# Reshaping a minibinder against an archaeal N-acetyltransferase domain-containing protein

The starting design was a 75-residue minibinder that met its target, an archaeal N-acetyltransferase domain-containing protein, mainly through one strand and one helix.

Target sequence: MFTWCTAQSPAAWSEAWAEAACELFLSQTGESYTPRSLASLPVPTWNGNLMLLEHGPEEAVSTVGPQRLRGLLWTTPFKDVELRVVAFAVHGQLQGQGLGSKGWEMAIRAGKDEGLSGVRLEVRANNTGAIRFYERRGLKAEGHLHDYYTDGVGLLMRGPMPDDPPWEG

Starting binder sequence: MKKTKRQRFLISKKGKSLVVEVEEEDGELTIRVLEAVNADPEDILDMIEDFSFSILPALAAAGFLVPDGNFKIES

Here is the predicted structure of the unmutated complex.
């Protein structure tokens, strides 16, 4: 079973959890964090900060260790206006099961509960799957960054918080 | 010992552009604006903040230390 849970700020993580996160990001996005660089990220402990854990049907999610980490969705309230997505990765073996959409919806709900009115993030320009995911959710590219060292290109994407569905009102 | 690492980025938004250089020295991160086109000082700060998390991962990938989520901007 797979469950999205509120995560602590990376600054509060043990080394073992930080190493698991670094491995997840390297394998899924190619980003080379270290435990120390993760601890420096300005991601608070709050309901919009989520981790995806694999657990047995009768296994309490609170008891699973870092070997069970399968995704991260790190967000922060940016200037009390926008939900800023800092990092978003789901293990490739789990993609296509709606787990990313579920995590996103939970983070959006947390942002709405905090009174945030928009969403912003950065995404690699060659990650067309992620760009389509964000575009379907109302985000649009508003700028770009070119990294001269890697020759990589990143996009700034922004959009409004989605309206509630009519049946949830 | 000199353990300075530097990377450069072109940032573009709404007809404005910046060339910035990020340097780490003695645990301190410095962002230098090498070129600005159609961007006043407020634009420069906004555009750097817009991409601060892209810049931070690139620094981490290059082995830079990332201090407490803050960095110094030089012009």
């Amino acid at each position: 079973m797979f469950t999205w849970c509120t995560a602590q700020s990376p600054a509060a993580w043990s080394e073992a959890w930080a190493e698991a996160a670094c491995e997840l990001f390297l394998s899924q996005t190619g980003e080379s964090y270290t435990p120390r660089s993760l601890a420096s990220l300005p991601v608070p402990t709050w309901n919009g900060n989520l981790m995806l854990l694999e657990h047995g049907p009768e296994e309490a999610v609170s008891t699973v260790g870092p070997q069970r980490l399968r995704g991260l969705l790190w967000t922060t309230p940016f200037k009390d206006v926008e939900l800023r997505v800092v990092a978003f990765a789901v293990h490739g073996q789990l993609q296509g099961q709606g787990l990313g959409s579920k995590g996103w919806e939970m983070a959006i709900r947390a942002g709405k509960d905090e009174g945030l009115s928009g969403v912003r993030l950065e995404v690699r320009a060659n990650n067309t799957g992620a760009i389509r995911f964000y575009e379907r959710r109302g985000l649009k590219a508003e700028g770009h960054l070119h990294d001269y060292y890697t020759d990589g290109v990143g996009l700034l994407m922004r959009g409004p918080m989605p309206d509630d569905p009519p049946w949830e009102g | 010992m000199k353990k300075t690492k530097r990377q450069r980025f072109l940032i573009s938004k709404k007809g404005k552009s910046l060339v910035v250089e990020v340097e780490e020295e003695d645990g301190e991160l410095t962002i230098r604006v090498l070129e600005a086109v159609n961007a006043d000082p407020e634009d420069i700060l906004d555009m750097i903040e817009d991409f601060s998390f892209s810049i931070l991962p690139a620094l981490a990938a290059a082995g830079f230390l990332v201090p407490d989520g803050n960095f110094k901007i030089e012009s």

The binder's first strand paired with the target's backbone at His144, His146 and Tyr148. Its helix formed salt bridges with target Lys79 and Arg120 and laid aromatic side chains against the neighbouring surface. All structures and binding effects described here were computed rather than measured, and may be mistaken.

Each variant was built on the best design so far, called the reference, and compared with it. Substituted positions always belong to the binder.

## Variant 1: position 49

Glutamate 49 to aspartate shortened a helix residue that formed a salt bridge with target Lys79 and a backbone hydrogen bond to target Arg84. The variant ranked about level with the reference and was not adopted. Asp49 kept the salt bridge but lost the hydrogen bond, suggesting that the shorter acid was an adequate partner for the lysine.

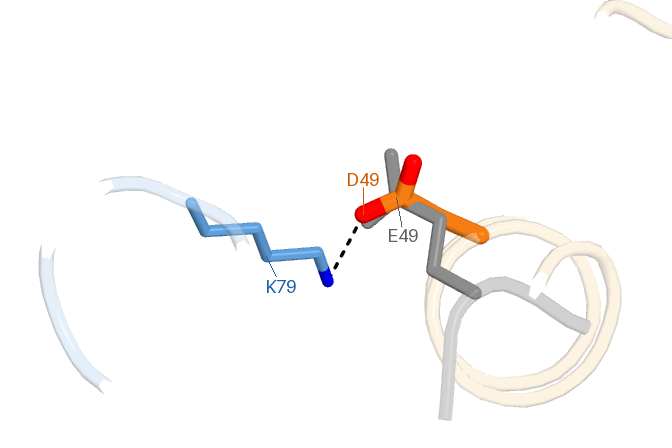
Glutamate 49 to aspartate near target Lys79, with the old side chain gray, the new one orange and the target's residues blue. In every panel, a dashed line is a polar contact in that particular model; the description keeps to bonds found in a majority of the models.

## Variant 2: positions 19, 50 and 51

This variant combined valine 19 to threonine, aspartate 50 to lysine and phenylalanine 51 to tyrosine. Val19, in the second strand, grazed target Tyr148. In the helix, Asp50 paired with target Arg120, and Phe51 rested against target Glu122, Gly143 to Leu145, and Leu156.

The result was a poorer predicted binder, with no reliable placement on the target, and was discarded. Putting a positive charge opposite Arg120 was a plausible cause, although the substitutions were not separated.

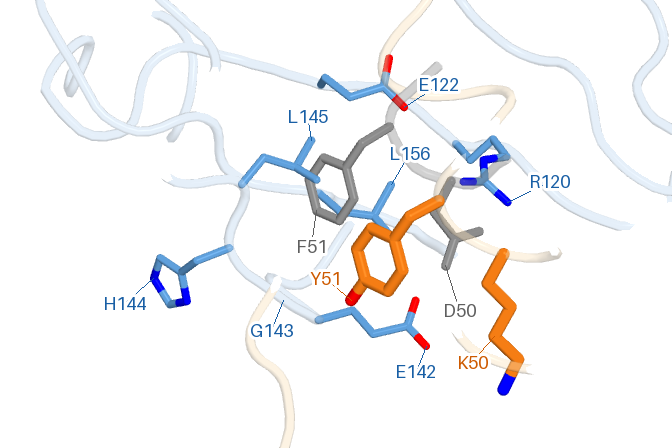
Phenylalanine 51 to tyrosine and aspartate 50 to lysine, with target Arg120, Glu122, Leu145 and Leu156.

## Variant 3: position 57

Proline 57 to glutamine replaced a helix residue that only brushed target Tyr33. The modelled interaction got stronger, and this became the reference.

Gln57 hydrogen-bonded to target Tyr33, Arg84 and the backbone of Val86, as suits an amide that can both donate and accept. Proline also lacks the backbone NH that a regular helix uses, so its removal may have helped in itself.

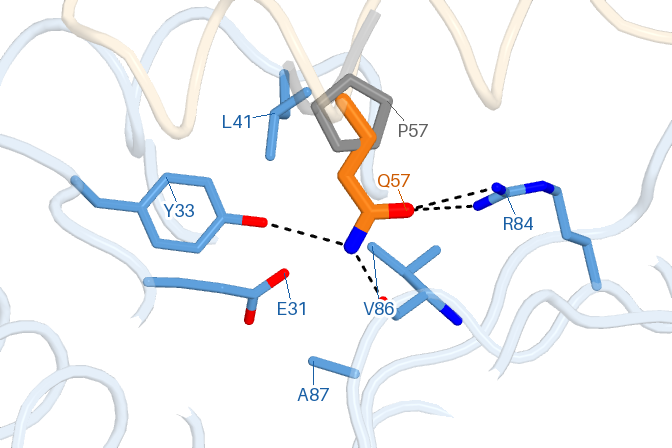
Proline 57 to glutamine among target Tyr33, Leu41, Arg84 and Val86.

## Variant 4: positions 9, 13 and 60

Phenylalanine 9 to lysine and lysine 13 to arginine altered the strand, and alanine 60 to glycine the helix. Phe9 lay against target Leu145 and Asp147, and Lys13 sat near the like-charged target Arg158. Ala60 nestled against target Tyr33, Ser37 and Leu41.

The predicted effect was strongly negative, no dependable pose emerged, and the reference stood. Losing the aromatic ring could have contributed, as could glycine's tendency to loosen a helix.

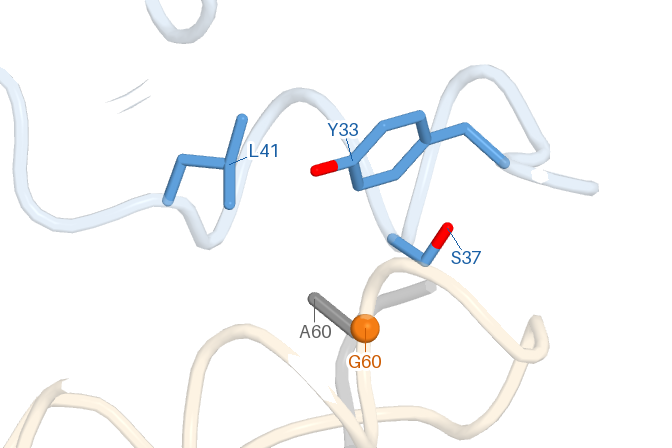
Alanine 60 to glycine beside target Tyr33, Ser37 and Leu41.

## Variant 5: position 14

Lysine 14 to histidine changed a loop residue in faint contact with target Glu142. Predicted binding was essentially unchanged, so Lys14 stayed. Histidine made the same marginal contact, consistent with a position at the rim of the interface.

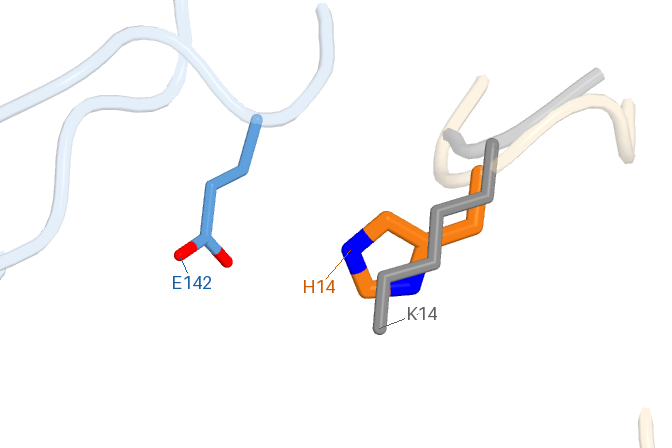
Lysine 14 to histidine near target Glu142.

## Variant 6: position 53

Phenylalanine 53 to glutamine removed a helix ring that lay against target Pro42, Thr76, Arg84 and Val86. The variant ranked better and took over as the reference.

Gln53 touched target Pro42, Phe78 and Arg84, while binder Gln57 gained contact with target Leu41. A flexible polar side chain may have suited the surroundings of Arg84 better than a rigid ring, though no new hydrogen bond accounted for the gain.

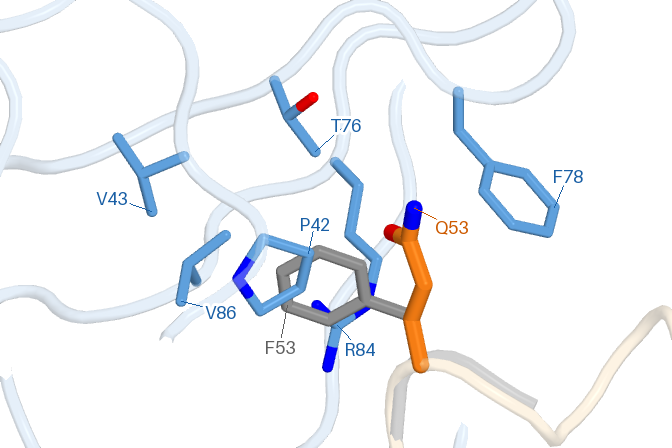
Phenylalanine 53 to glutamine with target Pro42, Thr76, Phe78, Arg84 and Val86.

## Variant 7: positions 7, 9 and 13

The strand received glutamine 7 to methionine, phenylalanine 9 to tyrosine and lysine 13 to tyrosine. The original residues lay, respectively, against target Tyr149, against Leu145 and Asp147, and near Arg158. The predicted effect was neutral, and none was kept.

Met7 and Tyr9 preserved the old contacts, while Tyr13 hydrogen-bonded to target Arg158 and touched Glu142 and Leu156. An aromatic replacement at position 9 thus appeared tolerable, but the added contacts brought no net benefit.

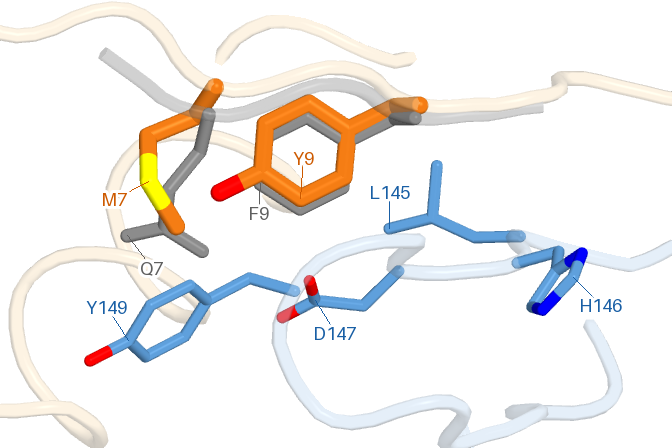
Phenylalanine 9 to tyrosine and glutamine 7 to methionine along target Leu145, His146, Asp147 and Tyr149.

## Variant 8: positions 7, 11 and 57

Glutamine 7 to arginine and isoleucine 11 to leucine accompanied glutamine 57 to methionine. In the strand, Gln7 touched target Tyr149, and Ile11 skimmed His144 and Leu145. In the helix, Gln57 bonded to target Tyr33, Arg84 and Val86. The modelled interaction was about as strong as before, leaving the reference in place.

Arg7 formed a salt bridge with target Asp147, and Leu11 settled against Leu145. Met57 touched target Tyr33 but made no hydrogen bonds. Either the strand compensated, or much of the earlier gain at position 57 had come from removing proline.

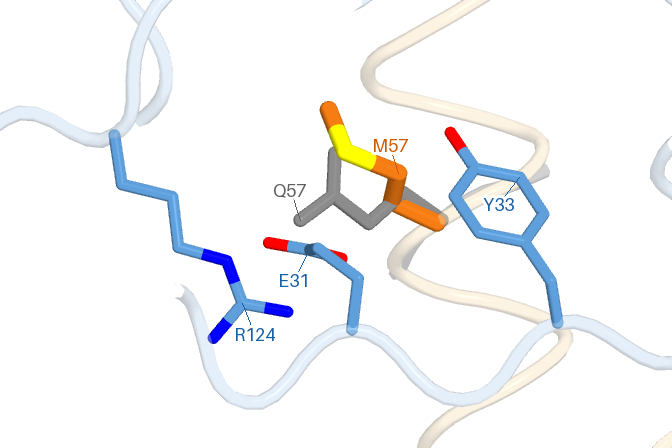
Glutamine 57 to methionine near target Glu31, Tyr33 and Arg124.

## Variant 9: positions 9, 12 and 54

The substitutions were phenylalanine 9 to isoleucine, serine 12 to arginine and serine 54 to glutamine. Phe9 covered target Leu145 and Asp147, Ser12 paired backbone to backbone with target His144, and the helix residue Ser54 hydrogen-bonded to target Glu122.

This was a much poorer predicted binder, which could not be placed with confidence and was dropped. Larger side chains at both serine positions may have crowded the interface, and the ring at position 9 was again missing.

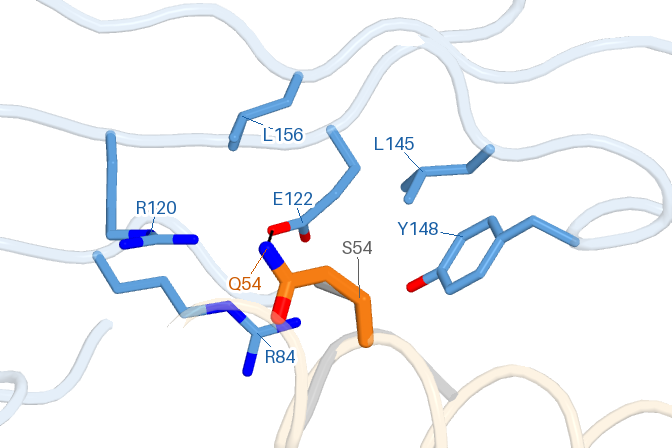
Serine 54 to glutamine among target Arg84, Arg120, Glu122 and Leu145.

## Variant 10: positions 9, 12 and 13

Phenylalanine 9 to glutamine, serine 12 to threonine and lysine 13 to arginine all fell in the strand, at residues facing target Leu145 and Asp147, His144, and Arg158, respectively. The variant ranked far worse and was set aside.

Thr12 added hydrogen bonds to target His144, but Gln9 scarcely reached Leu145 and His146, and Arg13 only grazed Glu142 and Gly143. Every non-aromatic replacement of Phe9 had accompanied a large predicted loss, which implicated the ring without isolating it.

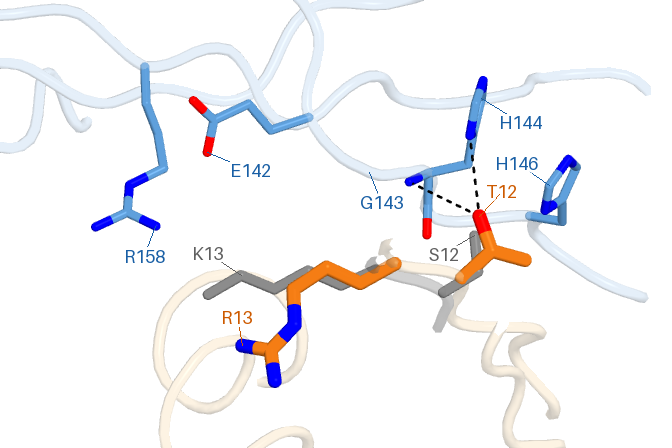
Serine 12 to threonine and lysine 13 to arginine near target Glu142, His144, His146 and Arg158.

## Variant 11: position 4

Threonine 4 to isoleucine altered a loop residue with no persistent target contact. The predicted effect was positive, and the variant became the reference. Ile4 made no lasting contact either, so the interface offered no explanation.

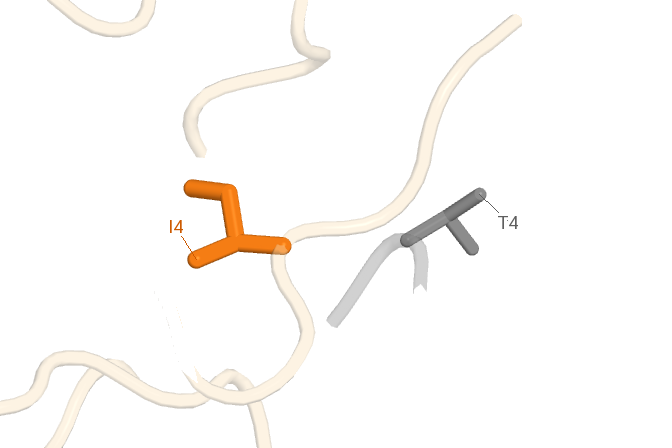
Threonine 4 to isoleucine, with no target residue close enough to be drawn.

## Variant 12: position 12

Serine 12 to glutamate introduced a charge where the strand paired with target His144. The modelled interaction got much weaker, and the reference was retained. Glu12 kept the backbone pairing and added a hydrogen bond to target His146, so the contacts did not explain the loss.

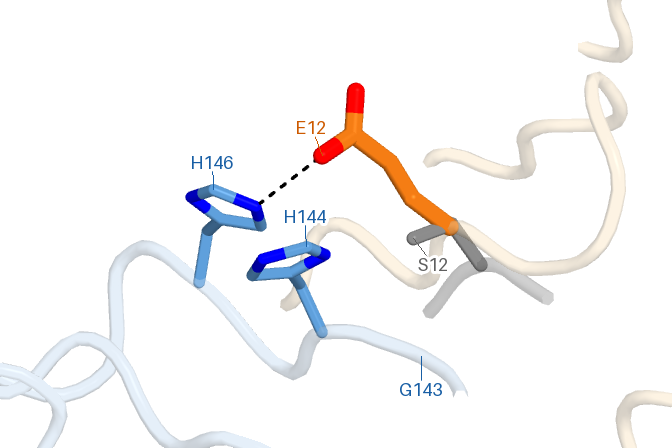
Serine 12 to glutamate beside target Gly143, His144 and His146.

## Variant 13: positions 8, 12 and 13

Here serine 12 to glutamate came with arginine 8 to lysine and lysine 13 to leucine. Arg8 and Ser12 paired with the target backbone at Tyr148 and His144, and Lys13 lay near target Arg158. The combination was a better predicted binder, and all three substitutions entered the reference.

Both backbone pairings survived, Leu13 lightly touched target Glu142, Gly143 and Leu156, and binder Phe51 and Ile55 regained contact with target Leu145. Relief of repulsion from Arg158 may have helped, although Tyr13 had removed the same charge without net gain. Since Glu12 alone had ranked far worse, its effect evidently depended on the accompanying changes.

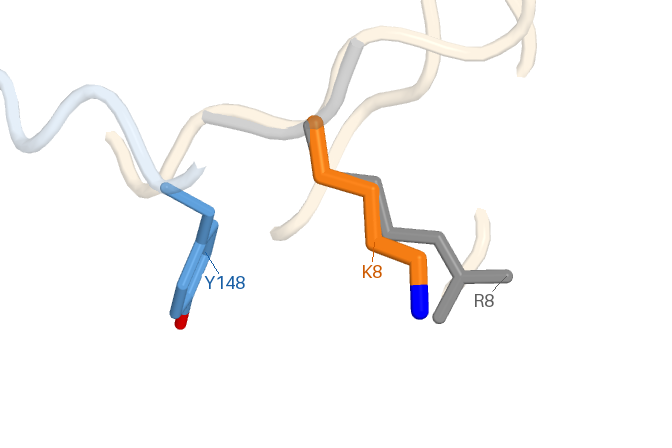
Arginine 8 to lysine beside target Tyr148.

## Variant 14: position 62

Alanine 62 to leucine enlarged a helix residue that brushed target Ser32 and Thr150. The variant ranked worse and was not carried forward.

Leu62 made only slight contact with target Asp147 and Thr150. Binder Gly63 lost its backbone bond to target Ser32, and binder Phe64 lost contact with target Tyr149, suggesting that the extra bulk displaced the following loop.

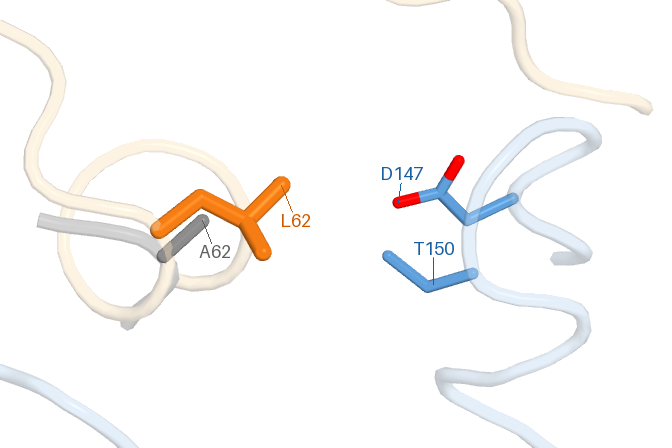
Alanine 62 to leucine near target Asp147 and Thr150.

## Variant 15: positions 11, 14 and 62

Isoleucine 11 to leucine, lysine 14 to histidine and alanine 62 to lysine replaced residues in light contact with the target, at His144 and Leu145, Glu142, and Ser32 and Thr150, respectively. The predicted effect was negative, and the reference held.

Leu11 rested against target Leu145, His14 hydrogen-bonded to Glu142, and Lys62 to the backbone of Asp147. However, binder Lys8 lost its backbone pairing with target Tyr148. Leu11 and His14 had appeared in neutral variants, so suspicion fell mainly on the larger residue at position 62.

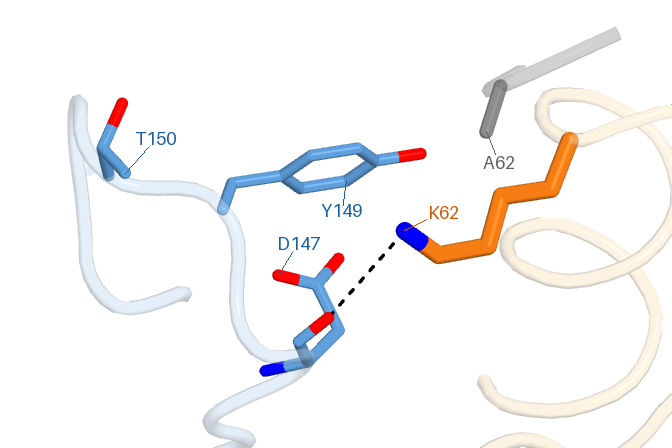
Alanine 62 to lysine near target Asp147, Tyr149 and Thr150.

## The final design

Variant 13 was the best overall. It carried Ile4, Lys8, Glu12, Leu13, Gln53 and Gln57, ranked far better than the starting design, and had a confidently predicted interface.

Final binder sequence: MKKIKRQKFLIELKGKSLVVEVEEEDGELTIRVLEAVNADPEDILDMIEDFSQSILQALAAAGFLVPDGNFKIES

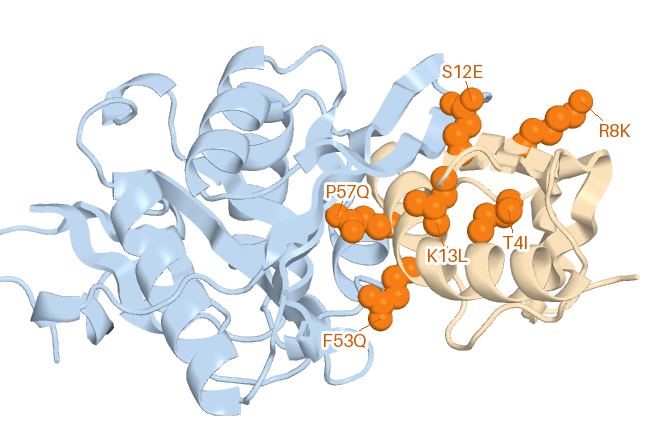
The final complex, with the target pale blue, the binder pale orange and the side chains that differ from the start as orange spheres.

## What the target wants from a binder

The predictions favored a strand whose positions 8, 10 and 12 paired with the target backbone at Tyr148, His146 and His144. They favored an aromatic residue at binder position 9, joining Phe51 and Ile55 around target Leu145. Glutamate at position 12 was favored only together with Lys8 and Leu13.

Along the binder helix, the best model retained Asp50 opposite target Lys79 and Arg120, and a small Ser54 bonded to target Glu122. Glutamine was preferred to phenylalanine at position 53 and to proline at 57. Alanines at 60 to 62 lay beside the target's Glu31 to Ser37 segment, with binder Gly63 bonding to its backbone at Ser32.

The predictions argued against bulk at position 62 and against Glu12 alone. Less certainly, because these substitutions came in groups, they disfavored a non-aromatic residue at 9, arginine at 13, a positive charge at 50, a larger side chain at 54 and glycine at 60. New hydrogen bonds alone were an unreliable guide, since several variants gained them and still ranked worse.